Interviewer: What is the target, and where does the binder sit?

Designer: It is a halobacterial output domain-containing protein from Natrialbaceae. The binder, an antibody Fv, sits where a largely nonpolar helical surface adjoins an arginine-bearing strand. Nothing here is measured; every structure and outcome is a prediction.

Interviewer: The target sequence is: MATEHHRNDIGGNSSTDEQTYVFSPEKAPSLAVVEAVASASETDPTAIPPLYDAIEPDALDATFESASSQPGATRRVSFSYDGFDVTVDGGPAVTVTLE

The starting heavy and light chains, each numbered sequentially, are: VH: EVQLVESGGGLVQPGGSLRLSCAASGFVYTLFLMNWVRQAPGKGLEWVGEIRIKLLGYTTHYAESVKGRFTISRDDSKNSLYLQMNSLKTEDTAVYYCARGEGGGGIVKIETDDPNPWGQGTTVTVSS VL: DIVMTQTPLSLSVTPGQPASISCKSSQSVVDSFGDSLLNWVLQKPGQSPQRLIYEASNRDSGVPDRFSGSGSGTDFTLKISRVEAEDVGVYYCMQEASRLTFGQGTKLEIK

Co-folded model of the target and the binder:
């Protein structure tokens, strides 16, 4: 489950630039990141910088393919992309957090 | 399960050369900075050098004590890390470990619950 | 290079008693994501190093909860609430914010 982890999640008065996007578990994390950034930038996905410049997309996707209940499974990947601090969380759903 | 297995250690004379290998499995190798670390008999841990990921041009950095003599390389298609050691000295005698670093030298952070990022080590003895 | 200073360098502890090890870095080990890249590593006699704590306070899976890490920035502490016989070995703090550097090690013995 994706969650918004904040110090003050008690109302609509948040002053953070954090945005959280939740995707189906079938969604490739690389596509989820591009869609989240395009949405947050209000930009066509084809017009934002290629994800490859920030992280290898196939490697990002492979990291979460082993996110079973096994020890050492990757839980979170963070990187900078298109001016955002991007965090991808693995779990029952693919969650992308932009700051 | 995360595994790092070093090999290639042995007995060599001063001035000789040796090539160490590290085989990685159980994680997405291409996303991780990799390190060589050594431990001389009865001493603490000493960093030898690092190699960064493809996105950062596979750049390498070395401890001053080995610069110019040691070369780190990686083969991402084989999940392998290498240490070429030339002009060996008796003070290079140590157990050599490969160790997985944090992702991307600070540009990618990868958080996992349970990998021991250390191998078992391979012993290099430089002696006349 | 970031210098890591560990104290004490040697500890002799009665079984069941607590132990505490301090680690200070010469400069901040906080990464661009706000986390302190400080690990605690144990080397048991005759074994390779094994990580206990990452990012100052997170235990690796399988590490007993009697081990805890705390601190941020430049000042860090490893605590063992009740020392057991299997805890003997040399404890190193190490940082990953820059080129890896290690403390001198703290040898823990049972008395």
């Amino acid at each position: 489950m994706a969650t918004e982890h904040h110090r003050n999640d008690i109302g609509g008065n948040s002053s953070t630039d954090e945005q959280t996007y939740v995707f189906s578990p079938e969604k490739a994390p690389s596509l989820a990141v591009v869609e989240a950034v395009a949405s947050a930038s209000e930009t066509d996905p084809t017009a934002i910088p290629p994800l490859y410049d920030a992280i290898e997309p196939d490697a990002l996707d492979a990291t979460f393919e082993s996110a079973s209940s096994q020890p050492g499974a990757t839980r979170r990947v963070s990187f900078s992309y298109d001016g955002f601090d991007v965090t991808v969380d693995g779990g029952p759903a693919v969650t992308v957090t932009l700051e | 399960e995360v595994q790092l297995v070093e090999s290639g250690g042995g007995l060599v004379q001063p001035g000789g050369s040796l090539r160490l290998s590290c085989a990685a499995s159980g994680f997405v190798y291409t996303l991780f900075l990799m390190n060589w670390v050594r431990q001389a008999p009865g001493k603490g841990l000493e960093w030898v050098g690092e190699i960064r990921i493809k996105l950062l041009g596979y750049t390498t950095h070395y401890a001053e004590s080995v610069k110019g003599r040691f070369t780190i390389s990686r083969d991402d298609s084989k999940n392998s890390l290498y240490l070429q050691m030339n002009s060996l000295k008796t003070e290079d005698t140590a157990v050599y470990y490969c160790a997985r670093g944090e992702g991307g030298g600070g540009i990618v952070k990868i958080e996992t619950d349970d990998p021991n990022p250390w191998g078992q080590g391979t012993t290099v003895t430089v002696s006349s | 290079d970031i210098v890591m200073t560990q104290t004490p360098l040697s500890l002799s502890v009665t079984p069941g008693q607590p132990a505490s090890i301090s680690c200070k870095s010469s400069q901040s080990v906080v990464d661009s994501f706000g986390d302190s890249l400080l690990n605690w590593v144990l080397q048991k006699p005759g074994q390779s190093p094994q990580r206990l704590i990452y990012e100052a306070s997170n235990r690796d899976s399988g590490v007993p909860d009697r081990f805890s890490g705390s601190g941020s920035g430049t000042d860090f502490t490893l605590k063992i609430s009740r020392v057991e016989a299997e805890d003997v070995g040399v404890y190193y703090c190490m940082q990953e914010a820059s080129r890896l550097t290690f403390g001198q090690g703290t040898k823990l013995e049972i008395k």

Each variant is compared with the parent, the best design so far. How would you describe the impact of aspartate in place of heavy Leu31?

Designer: Negative, the prediction says. Leu31, in the first heavy loop, rests against target Ile55 and Ala59, and the variant has no reliable pose. A charge probably suits that greasy patch poorly.

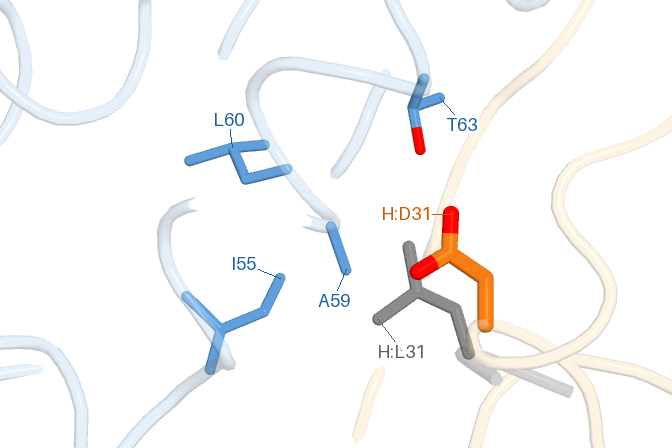
Aspartate (orange) in place of heavy Leu31 (gray), laid onto the parent's pose, with target Ile55 and Ala59 in blue. Here and below, any dashes link polar atoms that lie close in one sampled model; the discussion ignores those that don't recur across predictions.

Interviewer: What verdict would you give lysine in place of heavy Asp113?

Designer: Unfavourable; predicted binding drops sharply. Asp113, in the third heavy loop, forms a salt bridge with target Arg75. The variant cannot be placed confidently, but reversing the charge plausibly turns attraction into repulsion.

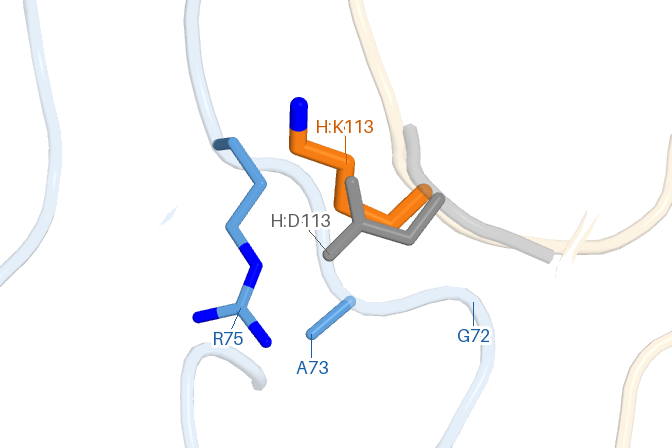
Lysine in place of heavy Asp113, on the parent's pose, with target Arg75.

Interviewer: Quick check on lysine in place of heavy Glu111: gain, loss, or wash?

Designer: A large predicted loss. Glu111 lies against target Arg76, and their backbones share a hydrogen bond. No dependable pose emerges with lysine, whose positive charge is presumably unwelcome beside arginine.

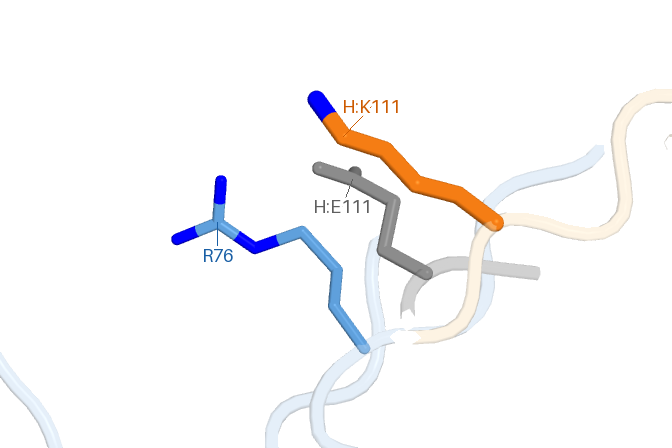
Lysine in place of heavy Glu111, on the parent's pose, with target Arg76.

Interviewer: Will tryptophan in place of heavy Ile110 let the binder engage more strongly?

Designer: No, less strongly, as modelled. Ile110 nestles against Val77 on the target strand. Tryptophan's contacts are uncertain, but its double ring may be too bulky there.

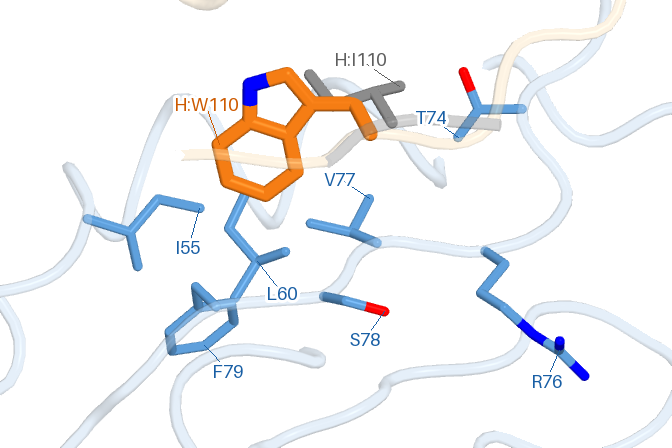
Tryptophan in place of heavy Ile110, on the parent's pose, with target Ile55, Val77 and Phe79.

Interviewer: Would a variant with phenylalanine in place of heavy Leu55 and leucine in place of heavy Glu111 beat the parent?

Designer: Probably not; it is predicted to fall short. In the parent, Leu55 in the second heavy loop touches target Ala54, and heavy Glu111 meets target Arg76. The variant's placement is unclear, and either the added bulk or the lost charge could be responsible.

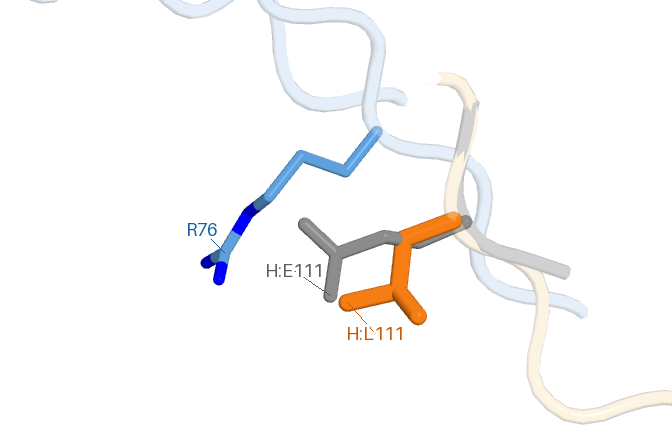
Leucine in place of heavy Glu111, with target Arg76.

Interviewer: What's the binding verdict on glutamine in place of heavy Lys109?

Designer: Unfavourable: weaker predicted binding, with no trustworthy pose. Lys109 makes a backbone hydrogen bond to the backbone of target Ser78. Glutamine could do the same, so that contact doesn't explain the loss.

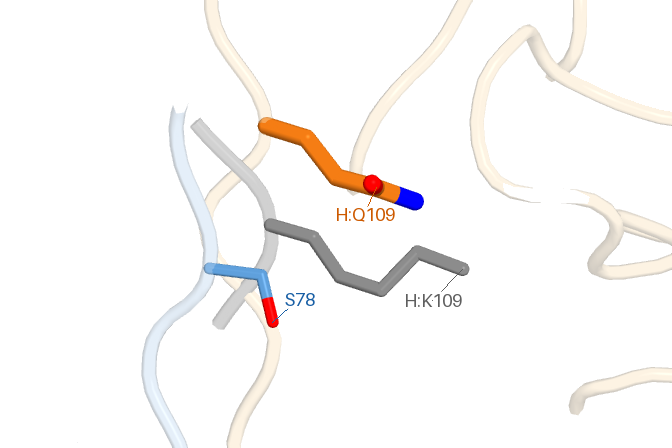
Glutamine in place of heavy Lys109, on the parent's pose, with target Ser78.

Interviewer: What is the impact of isoleucine in place of heavy Val28, with aspartate in place of heavy Thr112?

Designer: Negative, by prediction. Val28 fits against target Ala59, Ala62 and Thr63, while heavy Thr112 only grazes target Thr74. The new contacts are unresolved. Crowding at the helix or the added charge might matter, but neither swap is tested alone.

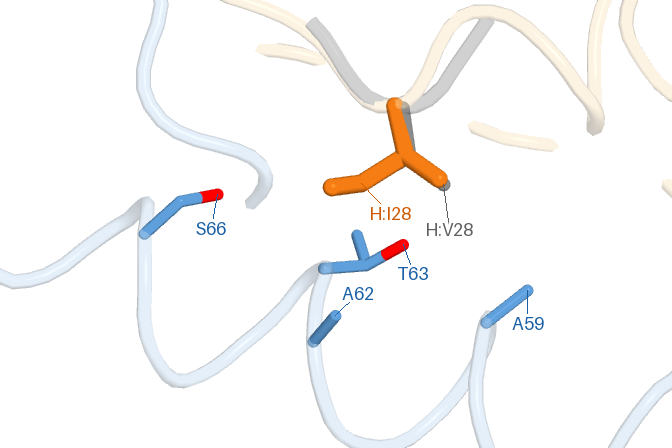
Isoleucine in place of heavy Val28, with target Ala59, Ala62 and Thr63.

Interviewer: What verdict would you give aspartate in place of heavy Glu111?

Designer: Unfavourable; computed binding goes down, and the pose is uncertain. Aspartate keeps the charge but is a carbon shorter, which suggests that glutamate's reach along target Arg76 matters too.

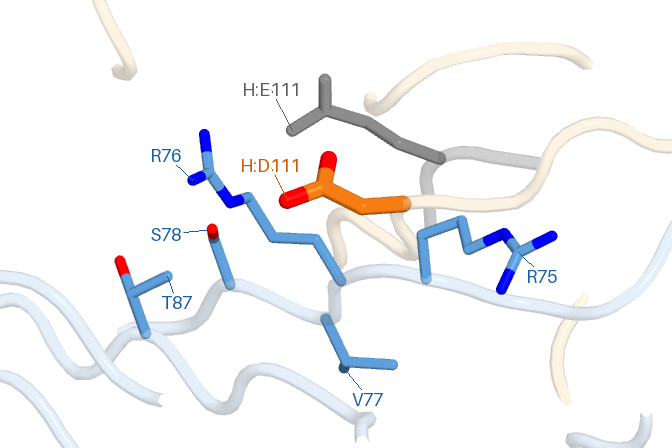
Aspartate in place of heavy Glu111, on the parent's pose, with target Arg75 through Ser78.

Interviewer: Tyrosine in place of heavy Val28, plus alanine in place of heavy Ile110: gain, loss, or wash?

Designer: A large predicted loss, without a convincing pose. Tyrosine may crowd the target helix where valine fits, and alanine may leave a gap beside target Val77. Their effects can't be separated.

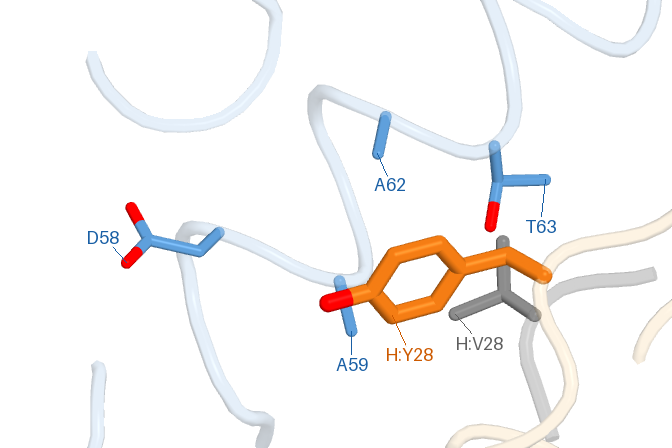
Tyrosine in place of heavy Val28, with target Ala59, Ala62 and Thr63.

Interviewer: Will isoleucine in place of heavy Val108 let the binder engage more strongly?

Designer: Yes, far more strongly in the prediction, and this becomes the parent. Valine touches target Ile55; isoleucine keeps that contact and reaches target Phe79, although light Phe33 loses its own contact with that ring. The extra carbon probably fills nonpolar space between helix and strand.

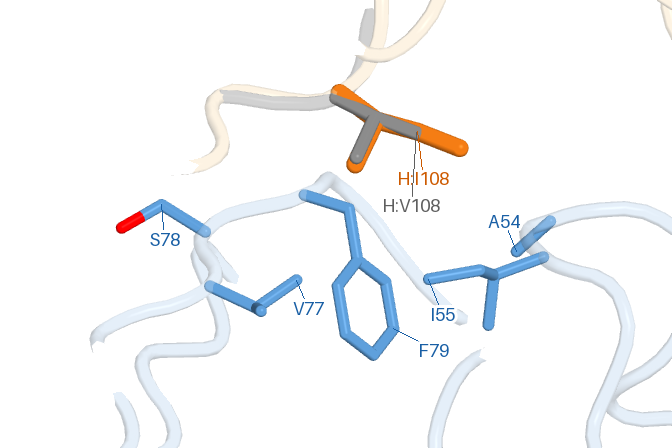
Isoleucine in place of heavy Val108, with target Ile55 and Phe79.

Interviewer: If built, would a variant with glutamate in place of heavy Lys109 beat that parent?

Designer: Probably not; it is expected to fall far short. With no settled pose, the fate of the backbone bond to target Ser78 is unknown. That bond alone doesn't explain a preference for lysine.

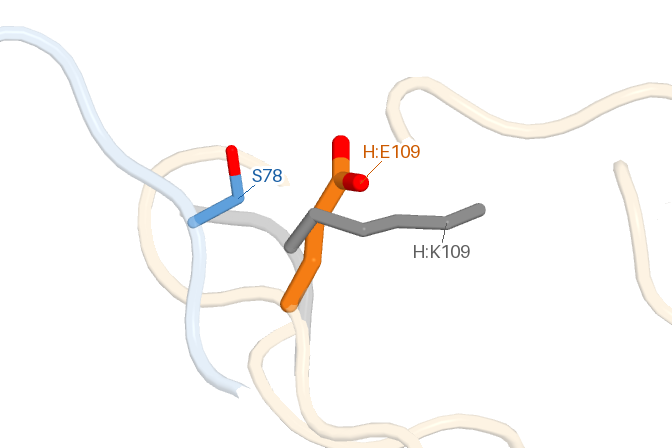
Glutamate in place of heavy Lys109, with target Ser78.

Interviewer: What's the binding verdict on threonine in place of heavy Val28?

Designer: Unfavourable: much weaker predicted binding, and no reliable placement. Threonine has nearly valine's shape, with a hydroxyl replacing a methyl. The patch around target Ala59 and Ala62 therefore seems to need nonpolar character as well as fit.

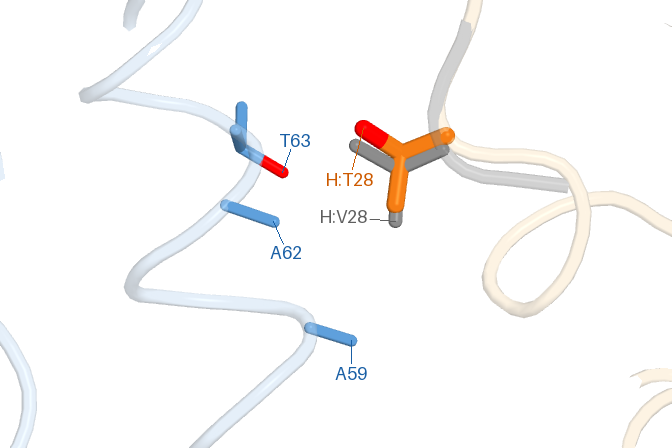
Threonine in place of heavy Val28, on the parent's pose, with target Ala59, Ala62 and Thr63.

Interviewer: How would you describe the impact of valine in place of heavy Thr30?

Designer: Positive, as computed, so it joins heavy Ile108 in the parent. Both threonine and valine merely brush target Ala59, and heavy Ile108 loses its contact with target Phe79. The contacts don't account for the gain.

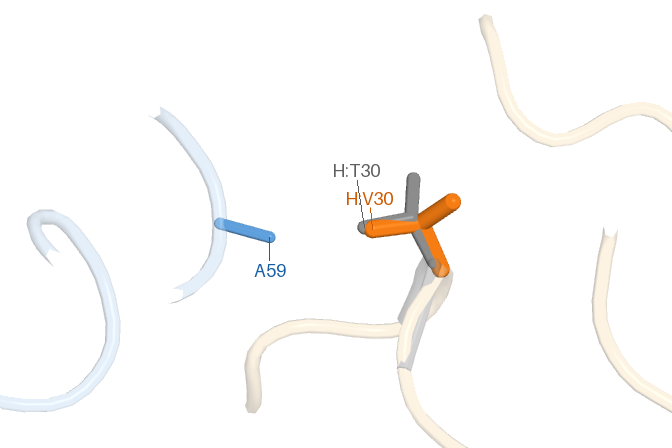
Valine in place of heavy Thr30, with target Ala59.

Interviewer: On this parent, what verdict would you give glutamate in place of heavy Lys109?

Designer: Unfavourable; predicted binding falls steeply. The pose shifts, and glutamate trades the backbone bond with target Ser78 for backbone bonds, packing and salt bridges with target Arg75 and Arg76. Light Phe33 now leans on target Arg76, while heavy Glu111 stops doing so. Attractive as the salt bridges look, they may pull the loop out of a better alignment.

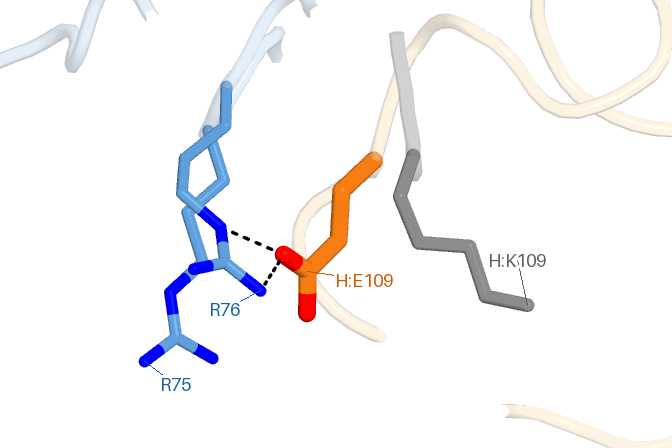
Glutamate in place of heavy Lys109, with the parent laid onto the new pose beside target Arg75 and Arg76.

Interviewer: Valine in place of heavy Ile110, with alanine in place of light Leu37: gain, loss, or wash?

Designer: A predicted gain, and both swaps carry forward. Valine keeps isoleucine's contact with target Val77, while light position 37 has no lasting target contact before or after. The contacts leave the gain unexplained, and neither swap can take the credit alone.

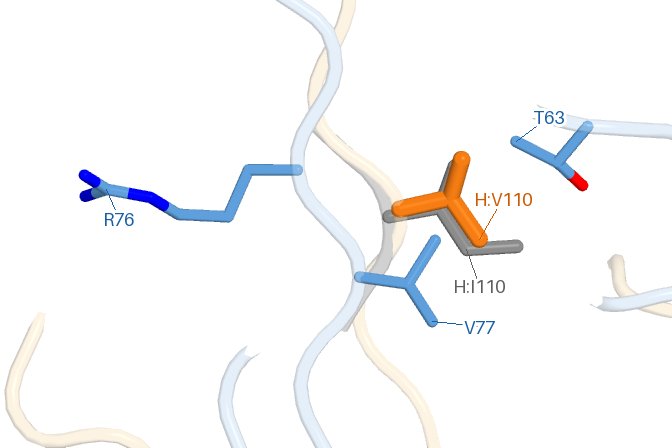
Valine in place of heavy Ile110, with target Thr63, Arg76 and Val77.

Interviewer: Will glutamine in place of heavy Ile108 let the binder engage more strongly?

Designer: No, far less strongly, as modelled. Glutamine still lies against target Ile55 and adds a hydrogen bond to the backbone of target Ala54. That bond probably fails to repay the cost of taking an amide out of water and into nonpolar surroundings.

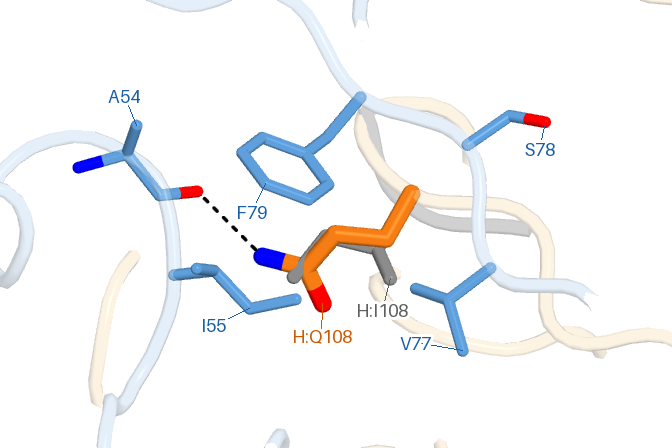
Glutamine in place of heavy Ile108, with target Ala54, Ile55 and Phe79.

Interviewer: Would a variant with lysine in place of heavy Val28 beat the parent?

Designer: Probably not; the prediction puts it far behind. Valine's fit against the target helix gives way to an uncertain pose. A long, charged side chain seems a poor match for that patch.

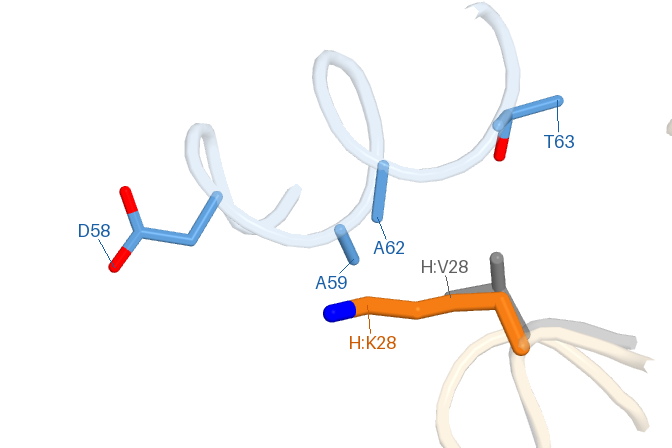
Lysine in place of heavy Val28, on the parent's pose, with target Asp58, Ala59, Ala62 and Thr63.

Interviewer: Which design comes out best overall?

Designer: The one carrying heavy Val30, Ile108 and Val110 with light Ala37. It is predicted to bind far better than the start, with a confidently modelled interface. Its sequences are: VH: EVQLVESGGGLVQPGGSLRLSCAASGFVYVLFLMNWVRQAPGKGLEWVGEIRIKLLGYTTHYAESVKGRFTISRDDSKNSLYLQMNSLKTEDTAVYYCARGEGGGGIIKVETDDPNPWGQGTTVTVSS VL: DIVMTQTPLSLSVTPGQPASISCKSSQSVVDSFGDSALNWVLQKPGQSPQRLIYEASNRDSGVPDRFSGSGSGTDFTLKISRVEAEDVGVYYCMQEASRLTFGQGTKLEIK

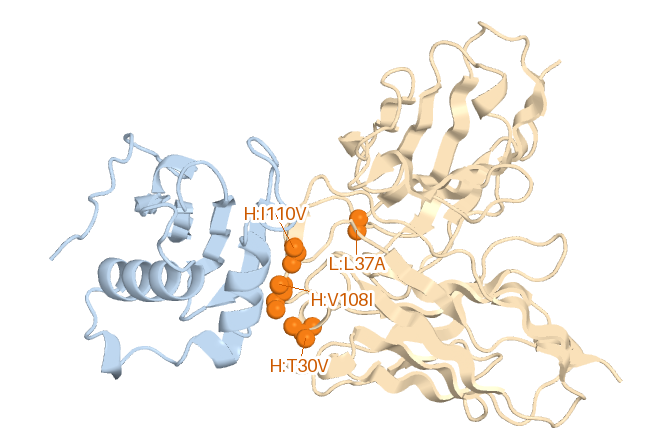
The whole final complex, with the target pale blue, the binder pale orange and side chains that differ from the start as orange spheres.

Interviewer: So what does this target want from a binder?

Designer: On the helical surface, the predictions favour nonpolar side chains of modest size. Heavy Val28 covers target Ala59, Ala62 and Thr63, while heavy Leu31, Leu55 and Ile108 gather around target Ile55. Isoleucine at heavy 108 brings the clearest predicted gain, and valine is preferred to threonine at heavy 30.

Along the strand, they favour backbone pairing, heavy Lys109 with target Ser78 and heavy Glu111 with target Arg76, and between them a branched nonpolar residue at heavy 110 against target Val77. Target Arg75 appears to want an acidic partner. Heavy Asp113 fills that role at the start; in the best design heavy Asp114 does, with heavy Thr112 resting against the same arginine.

They argue against polar or charged side chains at heavy 28, 31 and 108, a bulky ring at heavy 110, positive charge at heavy 111 or 113, shortening heavy Glu111, and replacing heavy Lys109 with glutamine or glutamate. An extra hydrogen bond or salt bridge seems worth less here than a snug nonpolar fit and an undisturbed pairing with the strand.